Designing a minibinder for an archaeal MarR-type domain

How can a small protein hold a surface that mixes charged, polar and oily groups? The site on this target, an archaeal MarR-type helix-turn-helix domain, presents lysines and arginines alongside tyrosines, histidines and small hydroxyl-bearing side chains. A partner must cover nonpolar surface while making up for the water it strips from the rest.

Target sequence: MGESLQEFFVNVKSAKILVNLSNPSTDNYASEISSNVGCTYSHTVRILHKFDDRGLVETNKEGRKKMIELTEDGRDIAQDLGDLIHSLQQAEN

Starting binder, 88 residues: MMDEIIRILKENPELGRRAKRMLMHPDEENPADDILLEEMARILMIRRGLNPNDPKLVADTATEIASVMFSKKDEILAAAGLEGEPDQ

Structure prediction before any mutation:
Amino acid sequence: MGESLQEFFVNVKSAKILVNLSNPSTDNYASEISSNVGCTYSHTVRILHKFDDRGLVETNKEGRKKMIELTEDGRDIAQDLGDLIHSLQQAEN
Amino acid sequence: MMDEIIRILKENPELGRRAKRMLMHPDEENPADDILLEEMARILMIRRGLNPNDPKLVADTATEIASVMFSKKDEILAAAGLEGEPDQ
């Protein structure tokens, strides 16, 4: 297997972005999300638009900046993804 | 912000070609796209009288430019004269 179980099963930037949004200690602006997950600005914006279209996130203006927040549905999915990642990490040990 | 983006692309043909490549490949993750967006951000910031050497503001502006460009792709390509295939 040459890669972690997380990388083998959950190797998409969209999953990483959604889980990052569930972390209460991060500022959830698109530029910060891009930096935190190692995803280009353009790809991060495209993913966030897809999440918004599906009702997983919403954007709230804070002055001139747009803060991204999970909806109830987005939070549920992010929790399930986080639980899966945790299980994969446990199995790796 | 759309009018400012169109102006930048029309006045800077190299950026226009790179922007078209980015817009025509929306599902590809390409680090060169970020370099383009930051160059555009600095130009826009200078025109607005902002400090182009503020890295956080550059990143924030670059993500805003990306958001507008992907949401208004067809309009921007048409208005900037970038429809059709590049020569190269």
């Amino acid at each position: 297997m040459g890669e972690s179980l997380q990388e083998f099963f959950v190797n998409v930037k969209s999953a990483k972005i959604l889980v990052n949004l569930s972390n209460p200690s991060t500022d959830n602006y698109a530029s910060e999300i891009s930096s935190n997950v190692g995803c280009t600005y353009s790809h991060t914006v495209r993913i966030l638009h897809k999440f918004d279209d599906r009702g997983l996130v919403e954007t709230n203006k804070e002055g001139r900046k747009k803060m991204i927040e999970l909806t109830e549905d987005g939070r549920d999915i992010a929790q399930d993804l986080g639980d899966l990642i945790h299980s994969l990490q446990q199995a790796e040990n | 912000m759309m009018d400012e983006i169109i102006r930048i692309l029309k006045e800077n043909p190299e950026l226009g070609r790179r922007a078209k490549r980015m817009l025509m490949h929306p599902d590809e993750e390409n680090p060169a796209d970020d370099i383009l967006l930051e160059e555009m951000a600095r130009i826009l910031m200078i025109r607005r009288g902002l400090n182009p050497n503020d890295p956080k503001l550059v990143a924030d502006t670059a993500t805003e430019i990306a958001s507008v460009m992907f949401s208004k792709k067809d309009e921007i390509l048409a208005a900037a004269g970038l429809e059709g295939e590049p020569d190269q």

Every structure and binding effect here is computed, not measured. Each candidate is made from, and compared with, the best design so far. Changed residues belong to the binder, and the partners they touch belong to the target.

1. Is predicted binding worse or better with D60F? D60, in helix 4, hydrogen-bonds to target S31 and forms a salt bridge with K65. Prediction: neither, so the starting design stays. Phenylalanine gives up both polar links but rests against K65, suggesting that nonpolar contact can substitute for them.

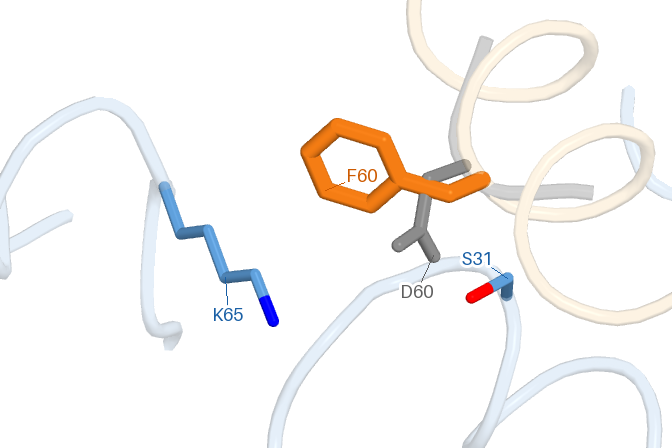
D60F beside target S31 and K65, with the old side chain gray, the new one orange and target residues blue. The close-ups each come from a single predicted structure, whose polar contacts are dashed; the discussion ignores those that don't recur across predictions.

2. Can F70I be regarded as beneficial? F70, in helix 4, lies against target S42 and R46. Prediction: yes, it benefits binding and is carried forward. Isoleucine keeps those partners and adds V45 and H49, while binder M22 gains a backbone hydrogen bond to target R46. A branched side chain probably fits here more closely than a flat ring.

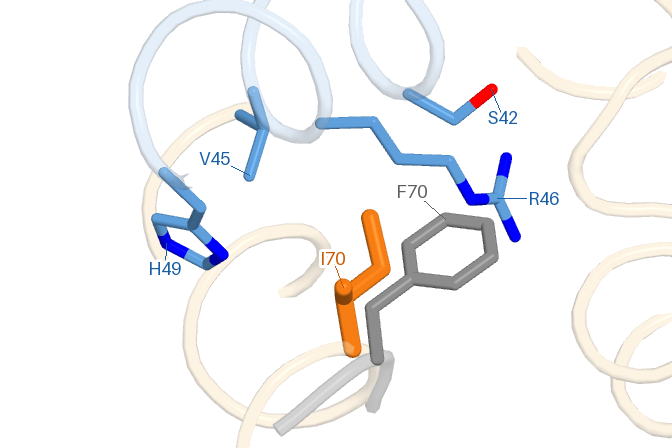
F70I with target S42, V45, R46 and H49.

3. Does E29K/N30Y/I70V favour or disfavour modelled binding? Loop residue E29 pairs with target K13, hydrogen-bonds to the T40 backbone and touches C39 and H43. N30 grazes T40, and I70 meets S42, V45, R46 and H49. Prediction: it strongly disfavours binding, and no reliable complex emerges. Placing lysine near target K13 is a plausible cause, though the changes cannot be separated.

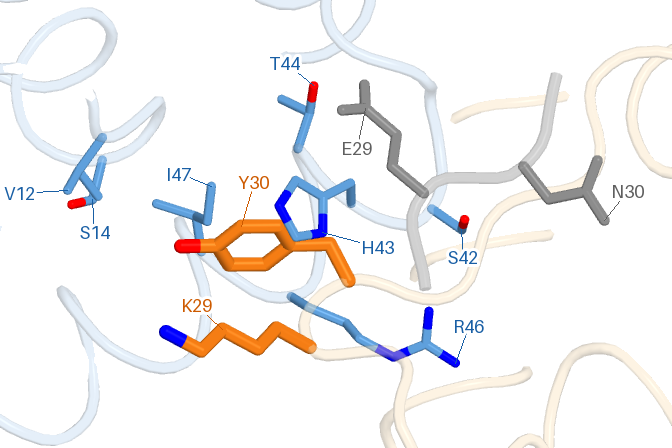
E29K/N30Y overlaid on the earlier pose, near target S14, S42, H43 and R46.

4. Could you say whether P26Y/D34I/R48V is favourable? Loop residue P26 rests on target R46. D34, in helix 3, touches T40 and Y41 and hydrogen-bonds to the Y41 backbone; R48 has no lasting partner. Prediction: no, it is very unfavourable, leaving the binder's placement uncertain. Isoleucine's side chain cannot hydrogen-bond, which may contribute.

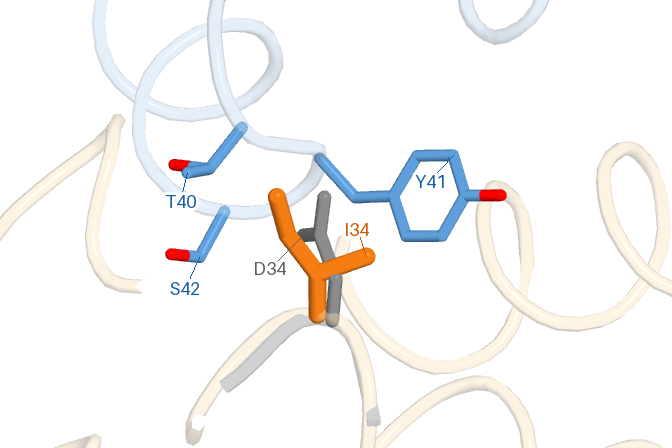
D34I overlaid on the earlier pose, with target T40, Y41 and S42.

5. Is M22E/P26D/A59H expected to increase affinity? M22, in helix 2, touches target S42 and bonds through its backbone to R46. P26 meets R46, and A59, in helix 4, meets Y41. Prediction: no, a decrease is expected. Histidine hydrogen-bonds to Y41 and the S31 backbone, but E22 loses contact and D26 only brushes R46. The new bonds apparently fail to offset the costs.

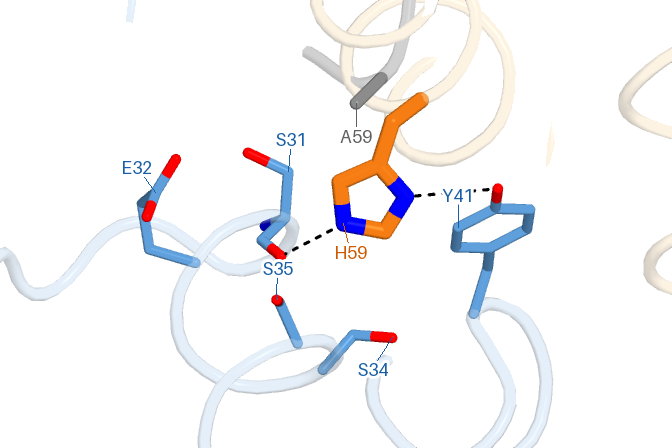
A59H with target S31, E32 and Y41.

6. Is I70Y predicted to bind better or worse than the best design so far? I70 sits among target S42, V45, R46 and H49. Prediction: worse. Tyrosine keeps only S42 and R46, just the partners phenylalanine had, and binder M22 loses its contacts. Again, a ring seems the poorer shape.

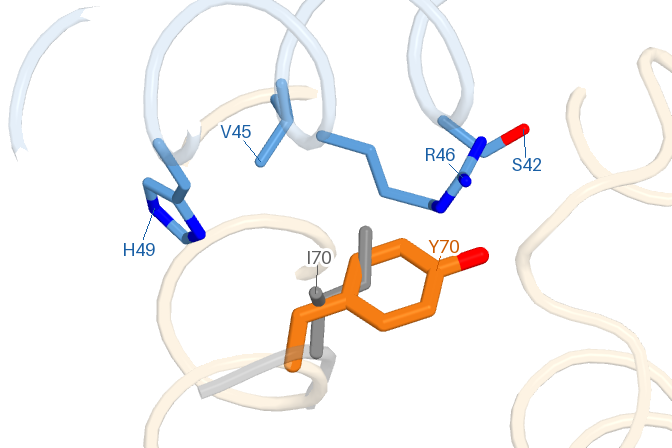
I70Y with target S42, V45, R46 and H49.

7. Is computed binding worse or better with P26E? P26 leans on target R46. Prediction: neither, and proline stays. Glutamate also leans on R46 but forms no salt bridge. Putting opposite charges nearby does not guarantee that they pair.

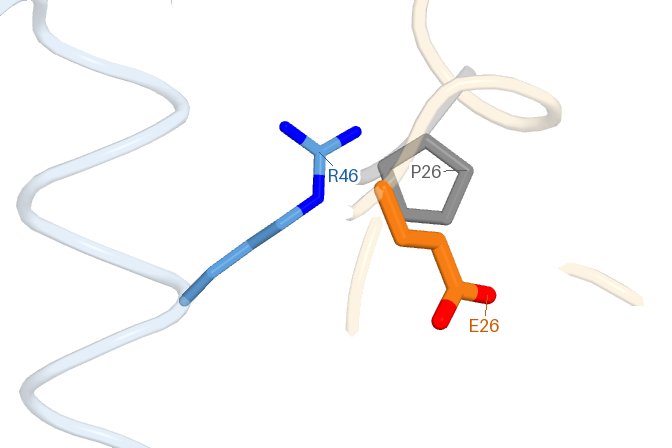
P26E beside target R46.

8. Can E29F/D60N/T63N be regarded as beneficial? E29 pairs with target K13 and bonds to T40, D60 links to S31 and K65, and T63, in helix 4, touches A30, S31 and Y41. Prediction: no, it is highly detrimental, with no dependable binding arrangement. Since D60 proved replaceable in candidate 1, suspicion falls more on losing E29's charge or T63's fit.

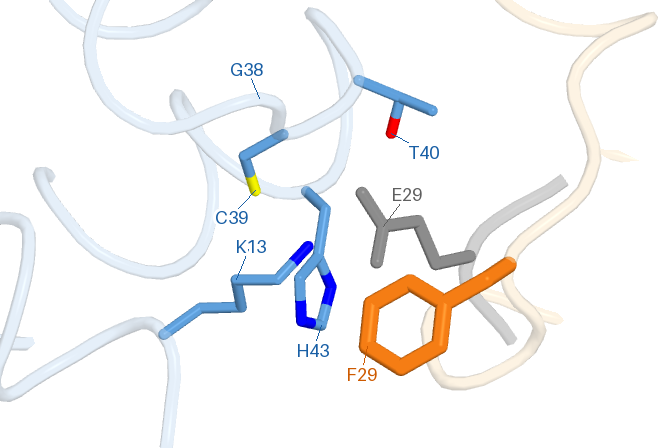
E29F overlaid on the earlier pose, with target K13, C39, T40 and H43.

9. Does M2E/A59G/I70Y favour or disfavour predicted binding? M2, in helix 1, has no steady partner; A59 touches target Y41, and I70 meets S42, V45, R46 and H49. Prediction: it disfavours binding. E2 remains unengaged, glycine only skims S31 and Y41, and tyrosine retains just S42. I70Y is costly alone, so the other changes need not be to blame.

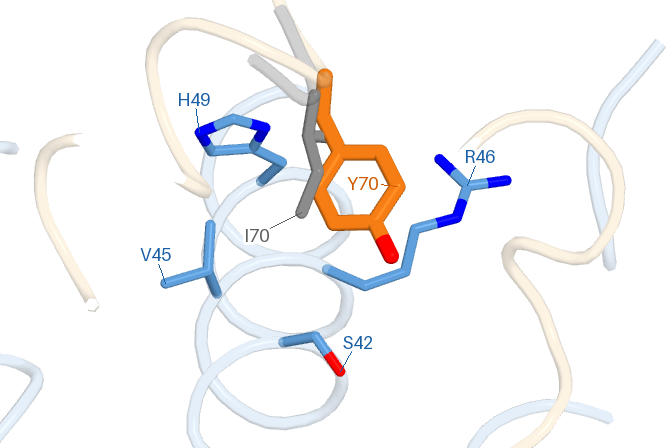
I70Y with target S42, V45, R46 and H49.

10. Would you call L23V/L37I/A59E favourable? L23, in helix 2, grazes target R46, while L37, in helix 3, and A59 both touch Y41. Prediction: no, it is unfavourable. Valine loses contact, isoleucine meets Y41 and S42, and glutamate hydrogen-bonds to Y41. Binder A62 loses target Y41 and binder T63 loses target A30, hinting that helix 4 sits less snugly.

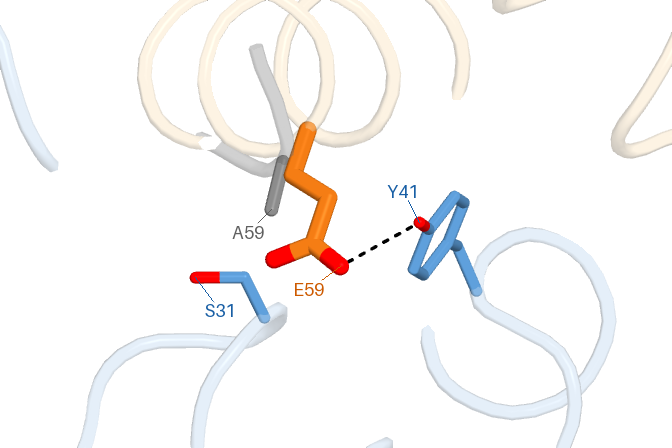
A59E with target S31 and Y41.

11. Is I70E expected to increase affinity? I70 lies against target S42, V45, R46 and H49. Prediction: no, a decrease is expected. Glutamate loses S42 but keeps the others and forms a salt bridge with R46. That bridge probably cannot repay the cost of drawing a charge out of water beside V45.

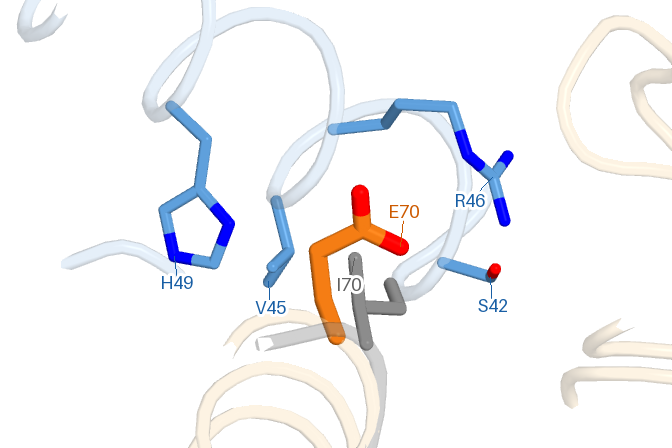
I70E with target S42, V45, R46 and H49.

12. Is E38K/K56M/A62V expected to bind better or worse? E38, in helix 3, hydrogen-bonds to target Y41. In helix 4, K56 pairs with target E32 while lying near the like-charged K65, and A62 touches Y41. Prediction: about the same, so nothing is adopted. Lysine barely reaches Y41, methionine brushes E32, and valine keeps Y41. A new salt bridge from binder D33 to target R46 may offset the losses.

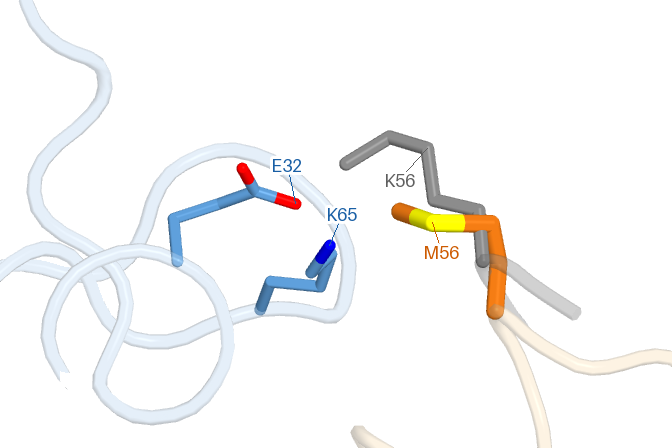
K56M with target E32 and K65.

13. Is modelled binding worse or better with D33R/D34I/S71Q? D33, in helix 3, grazes target S42; D34 touches T40 and bonds to the Y41 backbone; S71, in helix 4, grazes H49. Prediction: far worse, without a trustworthy complex. D34I recurs from candidate 4, though arginine near target R46 could also hurt.

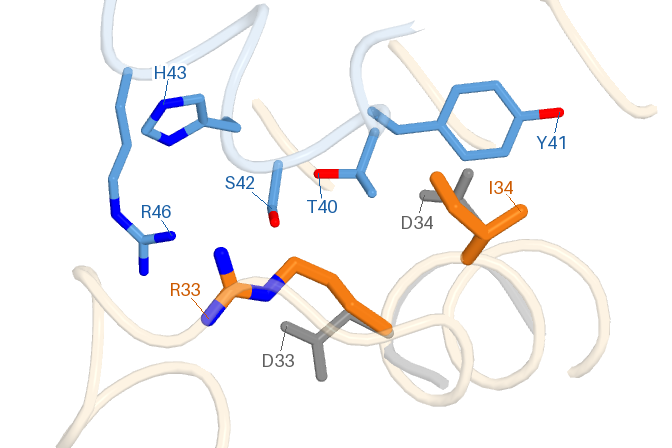
D33R/D34I overlaid on the earlier pose, with target T40, Y41, S42 and R46.

14. Can L37K/D60F/A66L be regarded as beneficial? L37 touches target Y41, D60 links to S31 and K65, and A66, in helix 4, lightly meets S42 and V45. Prediction: no, it is severely detrimental, and the binder finds no convincing position. D60F was neutral in the starting design, so burying a charge at 37 or crowding at 66 seems likelier.

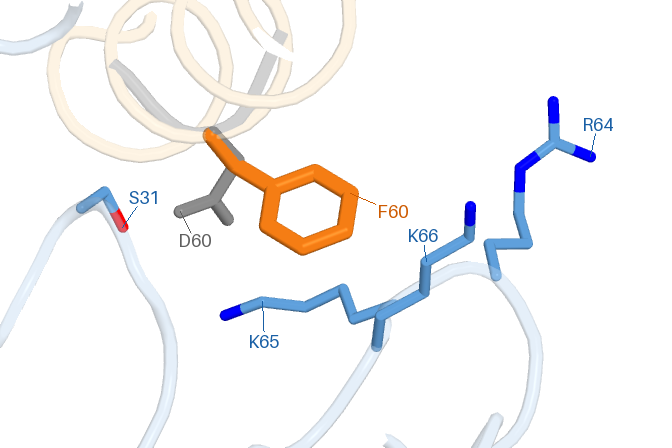
D60F overlaid on the earlier pose, with target S31, R64, K65 and K66.

15. Does A59L favour or disfavour computed binding? A59 rests against target Y41. Prediction: it disfavours binding. Leucine touches both S31 and Y41, but binder E38 loses its hydrogen bond to Y41, and binder M22 and P26 lose packing contacts. The extra bulk probably shifts the interface. With histidine, glutamate and glycine also appearing in candidates predicted to be weaker, alanine looks well sized.

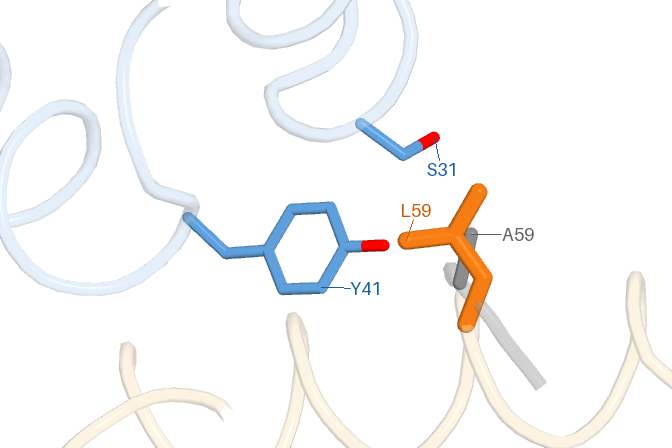
A59L with target S31 and Y41.

16. Could you say whether P26M/D34Y/E64R is favourable? P26 touches target R46, D34 meets T40 and bonds to the Y41 backbone, and E64, in helix 4, grazes target R64. Prediction: no, it is strongly unfavourable, and the docking is unreliable. Tyrosine may crowd D34's place, and the new arginine may repel the target's.

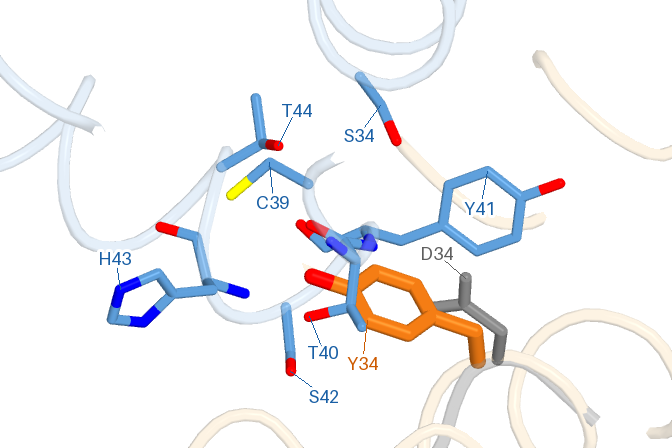
D34Y overlaid on the earlier pose, with target C39, T40, Y41 and S42.

17. Is M22Q/E38Y/A66Y expected to increase affinity? M22 contacts target S42 and R46, E38 hydrogen-bonds to Y41, and A66 skims S42 and V45. Prediction: no, a large decrease is expected, with no credible complex. As in candidate 14, position 66 may lack room for a large side chain, but neither candidate isolates it.

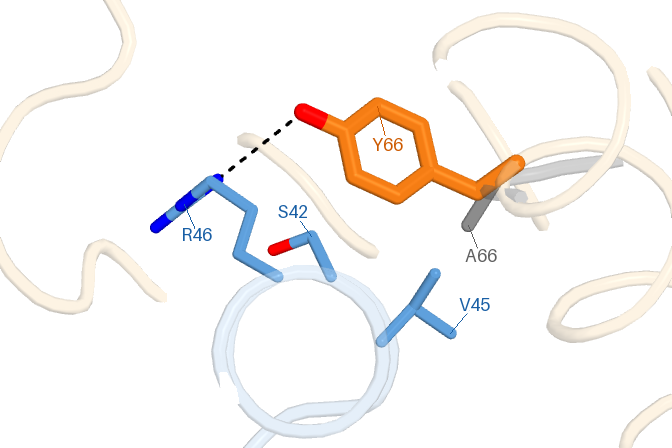
A66Y with target S42, V45 and R46.

18. Is L57D/D60M/S67D predicted to bind better or worse? All three lie in helix 4: L57 has no steady partner, D60 links to target S31 and K65, and S67 hydrogen-bonds to H49. Prediction: far better, and all three are carried forward. D57 grazes target R64, methionine lies against Y29, R64 and K65, and D67 keeps the H49 bond while pairing with K66. Binder T61 and E64 gain a hydrogen bond and a salt bridge, respectively, to target R64, although binder K56 loses its bridge to target E32. Nonpolar packing flanked by acids plausibly suits these long basic side chains, but no single change can take the credit.

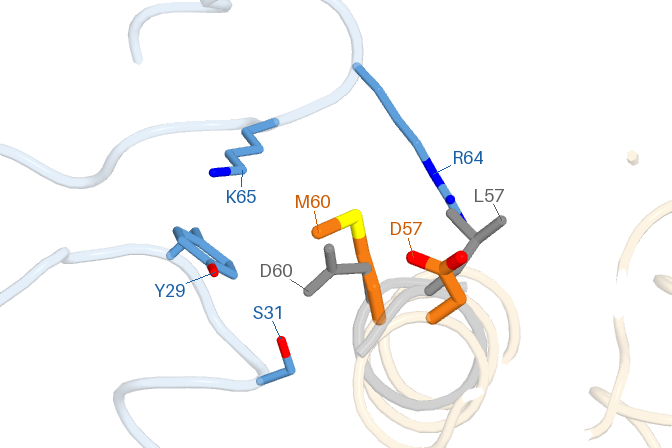
L57D/D60M with target Y29, S31, R64 and K65.

19. Is predicted binding worse or better with N51D? N51, in a loop, makes no lasting target contact. Prediction: neither, and asparagine stays. Aspartate also lacks a partner, so the added charge probably lies too far away to matter.

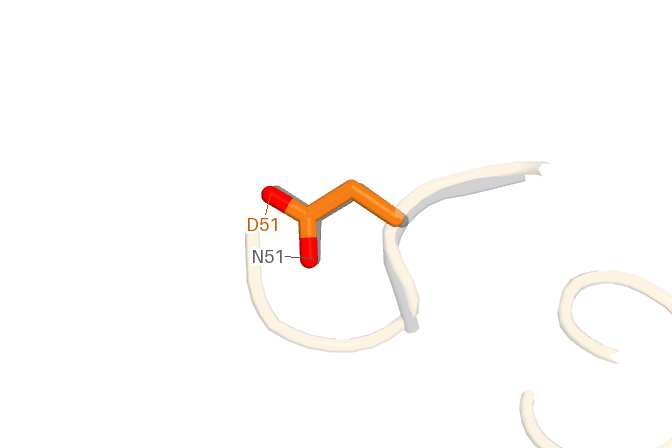
N51D, with no target residue near enough to be drawn.

The best design overall is candidate 18, carrying L57D/D60M/S67D/F70I. Its interface is modelled with confidence, and it is predicted to bind far better than the starting design.

Final sequence: MMDEIIRILKENPELGRRAKRMLMHPDEENPADDILLEEMARILMIRRGLNPNDPKDVAMTATEIADVMISKKDEILAAAGLEGEPDQ

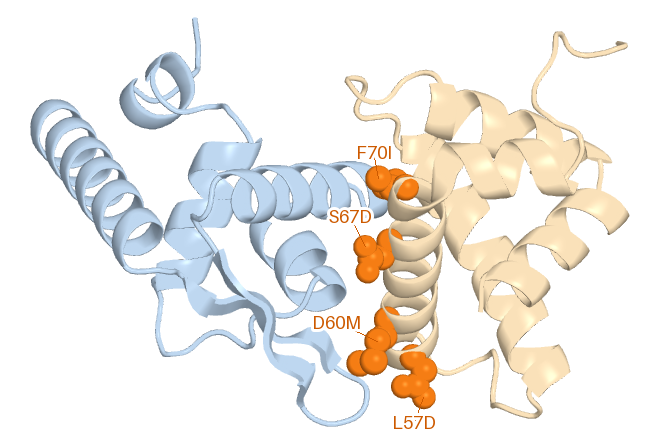
The final complex, with the target pale blue, the binder pale orange and side chains that differ from the start as orange spheres.

What, then, does this target want? The predictions favour a branched, nonpolar isoleucine at binder position 70, against target S42, V45, R46 and H49, over a ring or an acid. Around target Y41 they favour a small alanine at 59, with binder L37, A62 and T63 completing the packing. Toward target R64, K65 and K66 they favour methionine at 60 and aspartates at 57 and 67, as a set, supported by binder T61 and E64.

The predictions also support keeping binder E29, paired with target K13, and binder D34, bonded to the target's Y41 backbone. Every candidate replacing either is predicted to bind far worse, though always with other changes present. Bulk at 66 deserves the same qualified caution. Finally, avoid judging a change by one new hydrogen bond or salt bridge: in these models, such gains can be outweighed by a poorer fit.